Designing an antibody against a general stress protein

The target is a general stress protein with an FMN-binding split barrel domain.

Target sequence: MNQKESYNKLFELIEKNDIAMMTTIQDSKLVSRPMSYQDVDTSGDIWFMSTRTEKTEEIEKDNRVNLSFANKGYVSISGNAFIVNDNDKIKEYWSKGIEAFLKTNPEDPNVVLIKVVPESAEYWATDESVKTVVEGIKSLFSKEKGNREDSSLNESLNLK

Starting antibody Fv, numbered sequentially along each chain: VH: EVQLQQSGAELVRPGALVKLSCKASGFTLILFHIHWVKQRPEQGLEWIGWIDLVDRKTIYDPRFRGKASITADTSSNTAYLQLSSLTSEDAAVYYCATSRRRGPAPLSYWGQGTTLTVSA VL: DIQMTQSPSSLFASLGGKVTITCKASQDISDYLAWFQHKPGKGPRLLIHYSSLLLPGIPSRFSGSGSGRDYSFSISNLEPEDIATYYCLQYYNGYTFGGGTKLEIK

Predicted starting complex, target first:
């Protein structure tokens, strides 16, 4: 299975889930809770919507995380989490489902996004006993998106 | 940057078949629903249907059942709209549009449109 | 199937003014309503979803409101770039566009 096929299968499995278990580091312990999965964006980052709690404070202390998805296959993703307080992006992701889940509105200052930047992933398809390891998730999105942090350079090369 | 690039204008004969394409760059189609929308002059926008590559599912507006076929190729990151048995009623601009599969905002990204002319 | 009635079909307004466009659904659509701007030669642009939530980068002079079956879209402080056709879209069950509103500015 080539790299592009593995990426497509990984995202197919992720997309079959509404909830992921997020494991964080809290005072030298690994602690997990269910998180409302929102999206994988065009940069390859994985988004969750949450309210501020002790978990957001612990992420600010040590942002290493693992994500587990377990509907119709199994996925384990290692990466780093970041707390994002961006009202425009909260509105972009807002839905009736999120409103019911969080029991609040998109203007609530306690609502935040959690962005997970993936480093590596492993998955097991439902009809396979052998895991597949996916590396370089961000590198694929960087190549296709090309130059988010140096988009002016790419535009220069294309024009100049 | 997320872009949808559609194929060029088509001039076709009545009764023919045409296949329009929509190539995505800056994202993979499997994370999105892919929609097609028809616009005739003076008649506004009409939703044709969509494809979900995760569930392997297509849904069409009843008015386009038997007329339209939506497919996609994830390896080339390209979606397709096939129109069969063309008549003058099929002459229109056709748009592809996507929304994040999980996101609530509908039809967030649009192609530039493909003009289809049917020689009468 | 859900029908969408959009009013008016065309508008003339002055620079710096305000316009309001309405859409009425044939049934309750629970705020699953979007507003689009469409200029010739380009694909439509999503402005607002979930009745009132502006997409990133959309100026605050655009607004949406409503609930149930009745929805409104307003543009304040009209600018020349606002010349376009505007559409509502219900996405509660299936996808249905309103008939559109052509905005001219004098």
């Amino acid at each position: 299975m080539n790299q592009k096929e593995s990426y497509n299968k990984l995202f197919e499995l992720i997309e079959k889930n509404d909830i992921a278990m997020m494991t964080t580091i809290q005072d030298s312990k690994l602690v997990s809770r269910p998180m409302s999965y929102q999206d994988v964006d065009t940069s390859g980052d994985i988004w969750f919507m949450s309210t501020r709690t002790e978990k957001t404070e612990e992420i600010e202390k040590d942002n290493r995380v693992n994500l587990s998805f377990a509907n119709k296959g199994y996925v384990s993703i290692s990466g780093n989490a970041f707390i994002v307080n961006d009202n425009d992006k909260i509105k972009e992701y807002w839905s009736k489902g999120i409103e019911a889940f969080l029991k609040t509105n998109p203007e609530d200052p306690n609502v935040v996004l959690i962005k997970v930047v993936p480093e590596s992933a492993e998955y097991w398809a439902t009809d396979e006993s052998v895991k597949t390891v996916v590396e370089g998730i961000k590198s694929l999105f960087s190549k296709e998106k090309g130059n988010r942090e140096d988009s002016s350079l790419n535009e220069s090369l294309n024009l100049k | 940057e997320v872009q949808l690039q559609q194929s060029g204008a088509e001039l076709v004969r009545p009764g023919a078949l045409v296949k329009l394409s929509c190539k995505a760059s800056g994202f993979t189609l499997i994370l999105f629903h892919i929609h097609w929308v028809k616009q005739r002059p003076e008649q506004g926008l009409e939703w044709i249907g969509w494809i979900d590559l995760v569930d392997r599912k297509t849904i069409y507006d009843p008015r386009f059942r038997g007329k339209a076929s939506i497919t996609a190729d994830t390896s080339s990151n390209t979606a397709y709209l096939q129109l069969s048995s063309l008549t003058s009623e099929d002459a229109a601009v056709y748009y592809c549009a996507t929304s994040r599969r999980r996101g609530p905002a509908p039809l967030s990204y649009w192609g530039q449109g493909t003009t289809l002319t049917v020689s009468a | 199937d859900i029908q969408m009635t959009q009013s008016p079909s065309s508008l003339f307004a002055s620079l710096g003014g305000k316009v309001t466009i309405t859409c009425k659904a044939s049934q309750d659509i629970s705020d699953y309503l979007a507003w689009f701007q469409h200029k010739p030669g380009k694909g439509p642009r999503l402005l607002i979803h979930y009745s009132s939530l502006l997409l990133p980068g959309i100026p605050s002079r655009f607004s949406g409101s409503g609930s149930g079956r009745d929805y409104s879209f307003s543009i304040s402080n009209l600018e020349p770039e606002d010349i376009a056709t505007y559409y509502c879209l219900q996405y509660y069950n299936g996808y249905t566009f309103g008939g559109g509103t052509k905005l001219e500015i004098k």

All structures and effects on binding here are a prediction model's estimates, not measurements.

The first design makes VH P106Q in CDR-H3, where the proline has no steady contact with the target. Would it outcompete the starting antibody? Yes, the prediction is that it would, and it becomes the working design. Gln106 makes no steady contact either, so the contacts do not explain the gain. Replacing a rigid proline may let the loop settle differently.

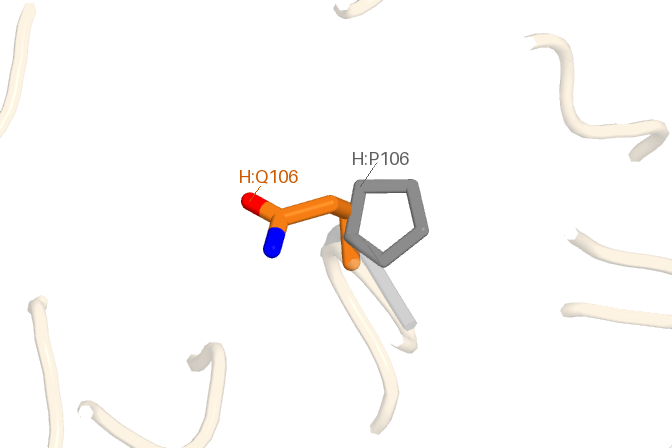
VH P106Q, with no target residue close enough to draw; close-ups show the old side chain in gray, the new one in orange and target residues in blue. These views use one predicted model apiece and draw its polar contacts as dashes; a bond that most other predictions lack is treated as absent in the text.

In CDR-H1, VH Ile30 rests against Phe11 and Glu12 on a target helix. Does predicted binding rise after I30L? No, it stays about flat, and Ile30 is retained. The pose shifts and the leucine lies against target Asn8 instead, apparently an even trade between two similar hydrophobic side chains.

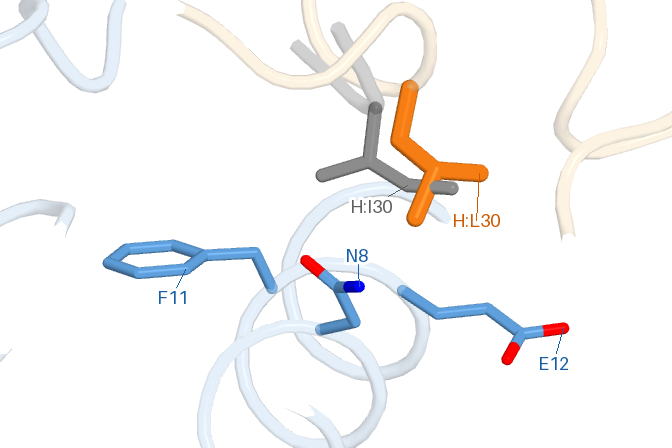
VH I30L with target Asn8, Phe11 and Glu12.

VL Tyr50, in CDR-L2, lies against target Lys96 and hydrogen-bonds to Glu99. Is Y50L expected to enhance affinity, reduce it or be neutral? It comes out roughly neutral, so the tyrosine stays. Leucine cannot make that hydrogen bond, but it touches target Glu92, and VH Arg100 picks up target Asp41. These contacts may offset the loss.

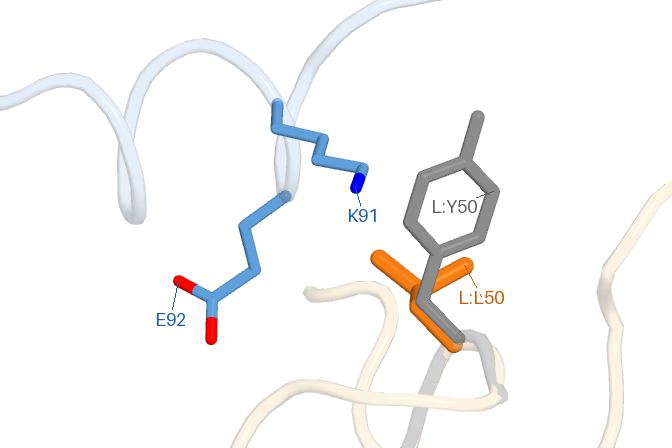
VL Y50L, the old binder overlaid on the new pose, with target Lys91 and Glu92.

The next design pairs VH D55E in CDR-H2 with VH G103N in CDR-H3. Asp55 has no steady contact, and Gly103 only grazes target Gln38. Would binding suffer? No, it is predicted to improve, and both substitutions join the working design.

The new side chains make only light contact, Glu55 with target Lys16 and Asn103 with target Glu92 and Trp94. Nearby, VH Gln106 gains a hydrogen bond to the backbone of target Glu92 and VL Tyr50 meets target Ser95, while VH Pro104 leaves target Tyr93. The benefit may come from a reseated CDR-H3, but neither substitution can be credited alone.

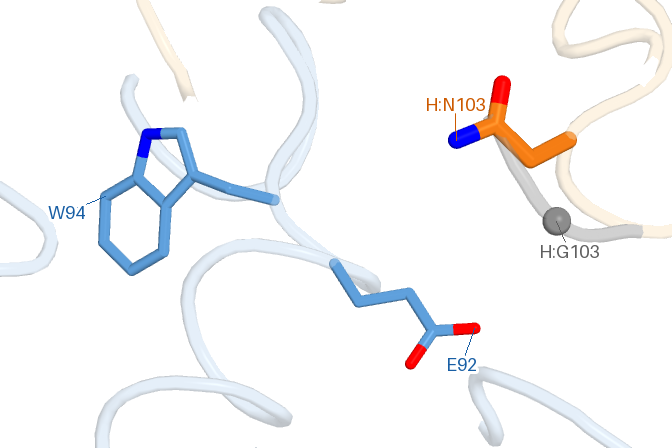
VH G103N with target Glu92 and Trp94.

VH Leu31, in CDR-H1, sits against target Phe11 and Val40. Would an L31E variant outcompete the working design? No, it is expected to lose, and Leu31 stays. The glutamate still touches Phe11 and hydrogen-bonds to target Tyr7, but gives up Val40. VH Ile30 and Val54 gain contact with Phe11, while VH Val2 and Phe27 leave target Thr42 and VH Thr28 loses its hydrogen bond to target Asn8. A charge is probably costly on this hydrophobic patch, even with a hydrogen bond in return.

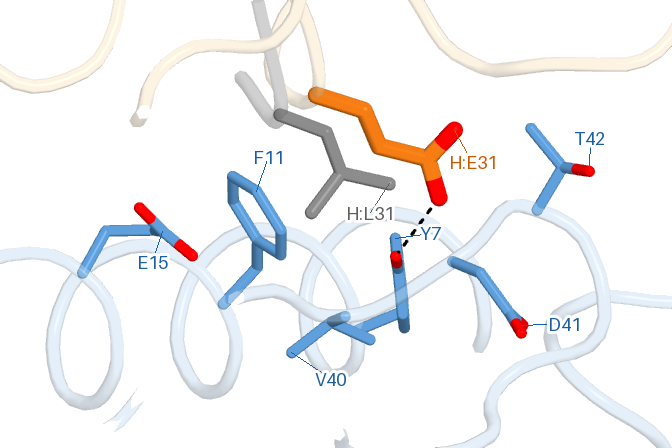
VH L31E with target residues including Tyr7, Phe11 and Val40.

Another design combines VH I30H and Q106Y. In the working design, Ile30 touches target Asn8 and Glu12, and Gln106 bonds to the backbone of target Glu92. Does modelled binding rise? No, it falls, and neither substitution is kept. His30 retains only Asn8, and Tyr106 leans on Glu92 without the hydrogen bond. VH Thr28, Leu31 and Arg101 also lose contacts along the target's first helix. Either bulky ring could be unsettling the fit.

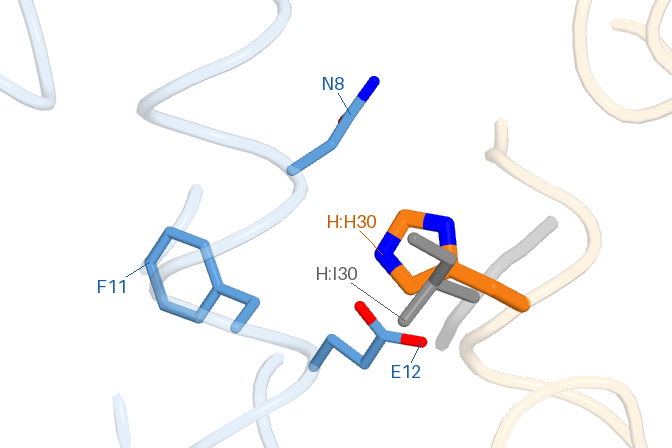
VH I30H with target Asn8, Phe11 and Glu12.

In CDR-L2, VL Leu53 contacts target Trp94, and VL Pro56 lies against target Asp88 and Glu92. Do L53P and P56S together enhance, reduce or preserve affinity? They are predicted to reduce it, so both are dropped. Pro53 touches target Lys91 instead of Trp94, Ser56 finds no steady partner, and VL Tyr50 loses its bond to target Glu99. Lost nonpolar contact is a plausible cause, as is a reshaped loop, since one proline arrives and another leaves.

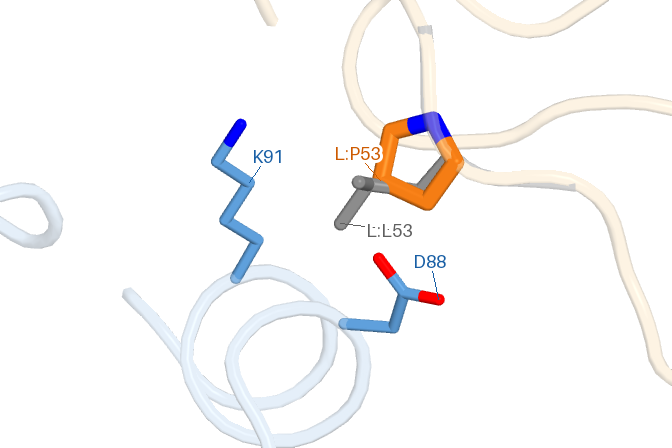
VL L53P, the old binder overlaid on the new pose, with target Asp88 and Lys91.

VH Arg101, in CDR-H3, lies along target Glu15, forming a salt bridge with its side chain and a hydrogen bond with its backbone. If VH R101N were made along with VL P56H, replacing the proline beside target Asp88 and Glu92, would binding suffer? Yes, and heavily, according to the prediction. The working design is unchanged.

Asn101 hydrogen-bonds to Glu15 and His56 to Asp88, but the salt bridge is gone, as are the contacts of VH Val2 with target Thr42 and VH Val54 with target Glu12. A short neutral amide is probably a poor substitute for arginine, though the histidine may share the blame.

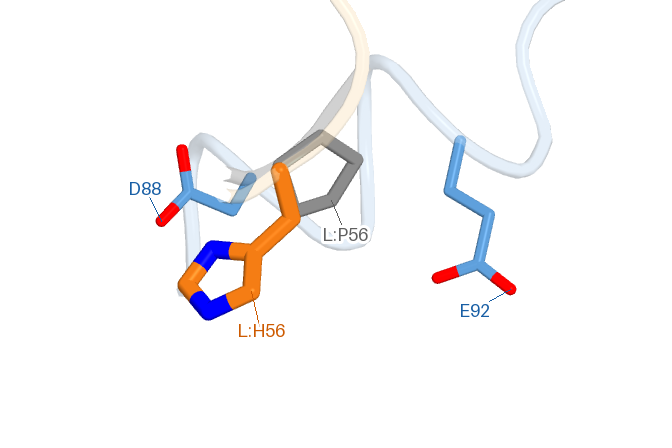
VL P56H with target Asp88 and Glu92.

VH Arg100, also in CDR-H3, forms a salt bridge with Asp39 on a target strand. Would R100V, combined with VH I30L at the position touching target Asn8 and Glu12, outcompete the working design? No, it is expected to lose by a wide margin, and the pair is set aside. Val100 only brushes Asp39, and Leu30 keeps just Asn8. A salt bridge between VH Arg56 and target Glu12 also disappears. Because I30L alone was about neutral in an earlier design, losing Arg100 is the likelier cause.

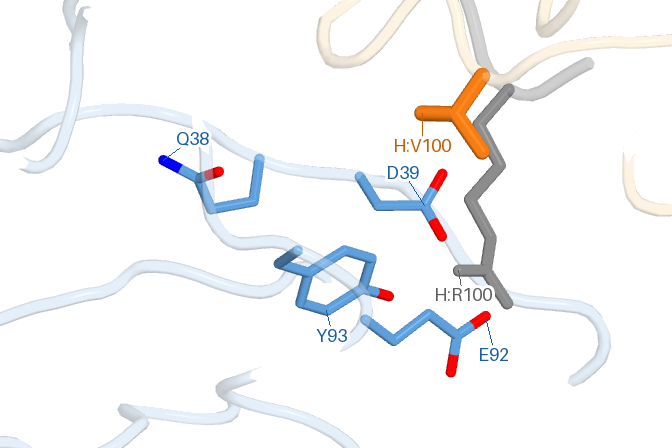
VH R100V with target Gln38, Asp39, Glu92 and Tyr93.

Further along CDR-H3, VH Arg102 forms a salt bridge with target Asp18, hydrogen-bonds to the backbones of Asn17 and Tyr37, and rests on Tyr37 and Gln38. Does predicted binding rise after R102L? No, it falls steeply, and the arginine stays. The model cannot place this variant reliably, so its contacts are unknown. Leucine has neither the charge nor the side-chain hydrogen-bond donors that this polar site seems to need.

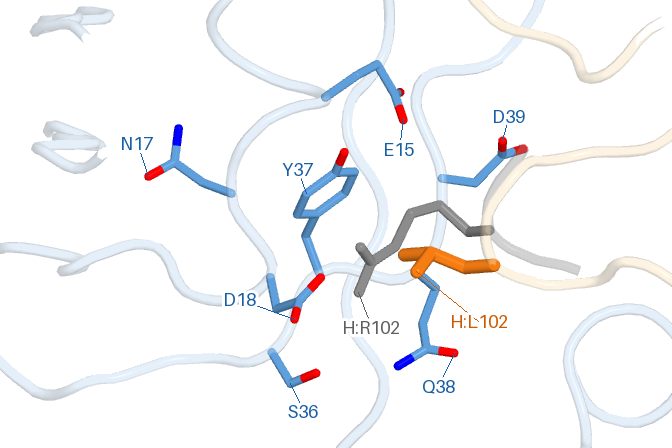
VH R102L with target residues including Asn17, Asp18, Tyr37 and Gln38.

VL Tyr32, in CDR-L1, lies against target Lys96. How would you classify the effect of Y32E on affinity? It is predicted to be enhancing, and Glu32 enters the working design. The glutamate also lies against Lys96, while VH Thr28 gains contact with target Phe11 and VL Tyr50 packs against target Glu99. A negative charge beside the lysine plausibly helps, although no salt bridge appears in the model.

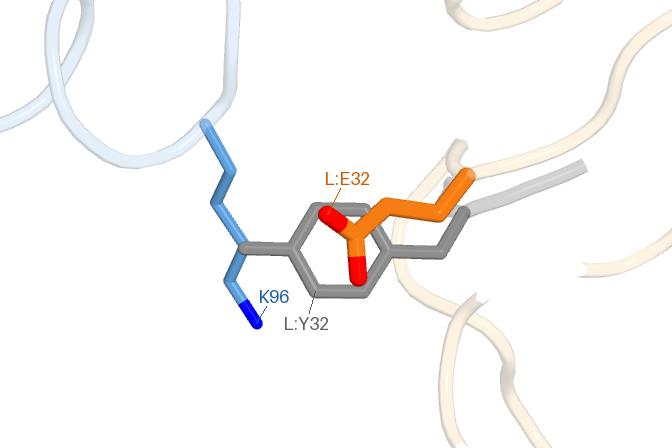
VL Y32E with target Lys96.

VH Arg102 now has salt bridges to target Glu15 and Asp18, bonds to the backbones of Glu15 and Asn17, and contact with Tyr37 and Gln38. If R102Y were made, would binding suffer? Yes, it is computed to weaken, so Arg102 remains. Tyrosine lies against target Gln38, Asp39 and Tyr93 and hydrogen-bonds to Glu92, but both salt bridges vanish. As with leucine, the missing positive charge probably matters, and the ring's new contacts seem not to repay it.

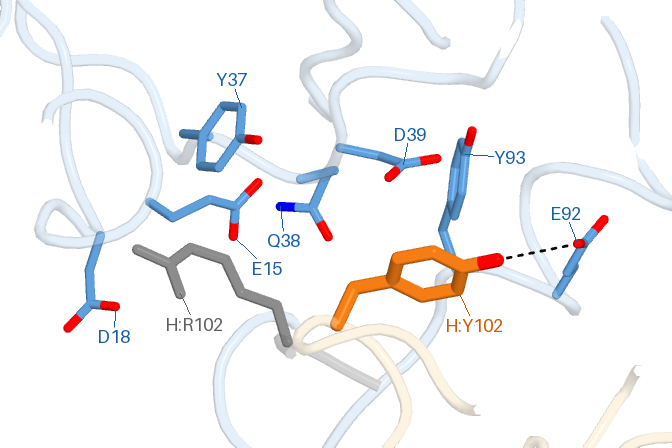
VH R102Y with target residues including Glu15, Asp18, Gln38, Glu92 and Tyr93.

VH Asn103 now hydrogen-bonds to the backbone of target Tyr93. Would N103R outcompete the working design? Plausibly not; the two look evenly matched in the prediction, and Asn103 is kept. Arg103 forms a salt bridge with target Asp39 and touches Tyr93, but the backbone bond goes, and VH Arg100 and Arg101 lose packing against target Asp39 and Glu15, respectively. The added arginine may largely be competing with its neighbours.

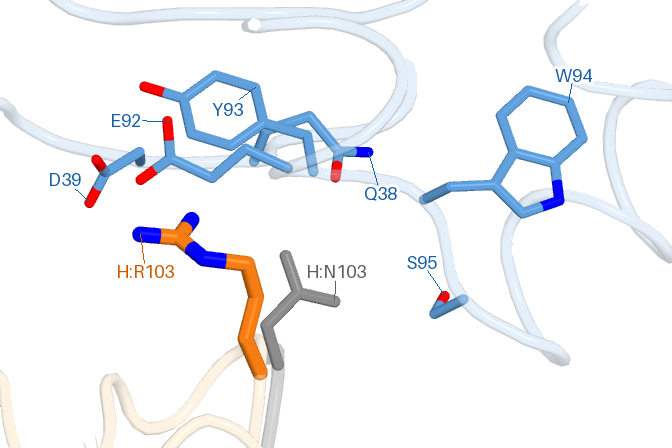
VH N103R with target residues including Asp39, Glu92 and Tyr93.

VH Tyr109, at the end of CDR-H3, has no steady target contact. Does modelled binding rise after Y109G? No, it stays about level, and the tyrosine remains. Glycine makes no steady contact either, which suggests that this side chain contributes little to the interface.

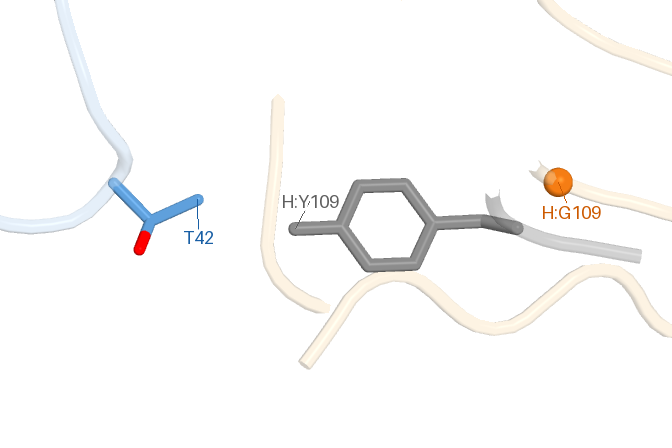
VH Y109G with target Thr42.

VH Arg101 still holds target Glu15 through packing, a salt bridge and a backbone hydrogen bond. Is R101L alone expected to enhance, reduce or preserve affinity? It is expected to reduce it, and is not adopted. Leucine keeps only the packing, while VH Thr28 leaves target Phe11 and VH Leu31 leaves Glu15. Together with the design carrying R101N, this suggests that neither nonpolar contact nor a neutral hydrogen bond replaces the charge pair.

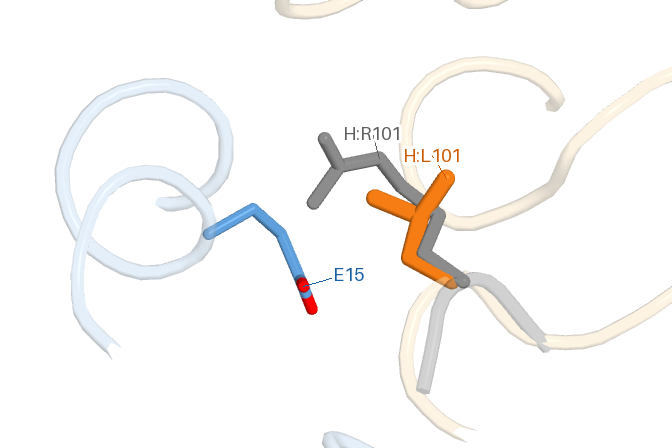
VH R101L with target Glu15.

The best design overall carries VH D55E, G103N and P106Q with VL Y32E. Its predicted binding is far better than that of the starting antibody, and its interface is modelled with confidence.

Final sequence: VH: EVQLQQSGAELVRPGALVKLSCKASGFTLILFHIHWVKQRPEQGLEWIGWIDLVERKTIYDPRFRGKASITADTSSNTAYLQLSSLTSEDAAVYYCATSRRRNPAQLSYWGQGTTLTVSA VL: DIQMTQSPSSLFASLGGKVTITCKASQDISDELAWFQHKPGKGPRLLIHYSSLLLPGIPSRFSGSGSGRDYSFSISNLEPEDIATYYCLQYYNGYTFGGGTKLEIK

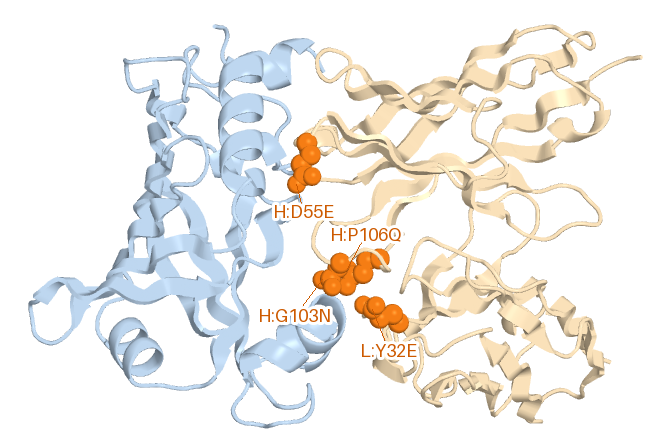
The final complex, with the target in pale blue, the binder in pale orange and side chains that differ from the start as orange spheres.

For this target, the predictions favor arginines at VH 100, 101 and 102, facing target Asp39, Glu15 and Asp18. Every design that replaces one fares worse, while another arginine at VH 103 brings no clear gain. They also favor a hydrophobic side chain at VH 31 against target Phe11 and Val40, with isoleucine or leucine at VH 30. Asparagine at VH 103 and glutamine at VH 106 suit the backbone around target Glu92 and Tyr93.

In VL, the predictions favor glutamate at 32 beside target Lys96, and keeping Leu53 and Pro56 against target Trp94, Asp88 and Glu92, though those two are changed only in combinations. VL 50 tolerates leucine, and VH 109 tolerates glycine. They argue against putting glutamate on the hydrophobic patch, placing rings at both VH 30 and 106 and, above all, trading the CDR-H3 salt bridges for neutral contacts.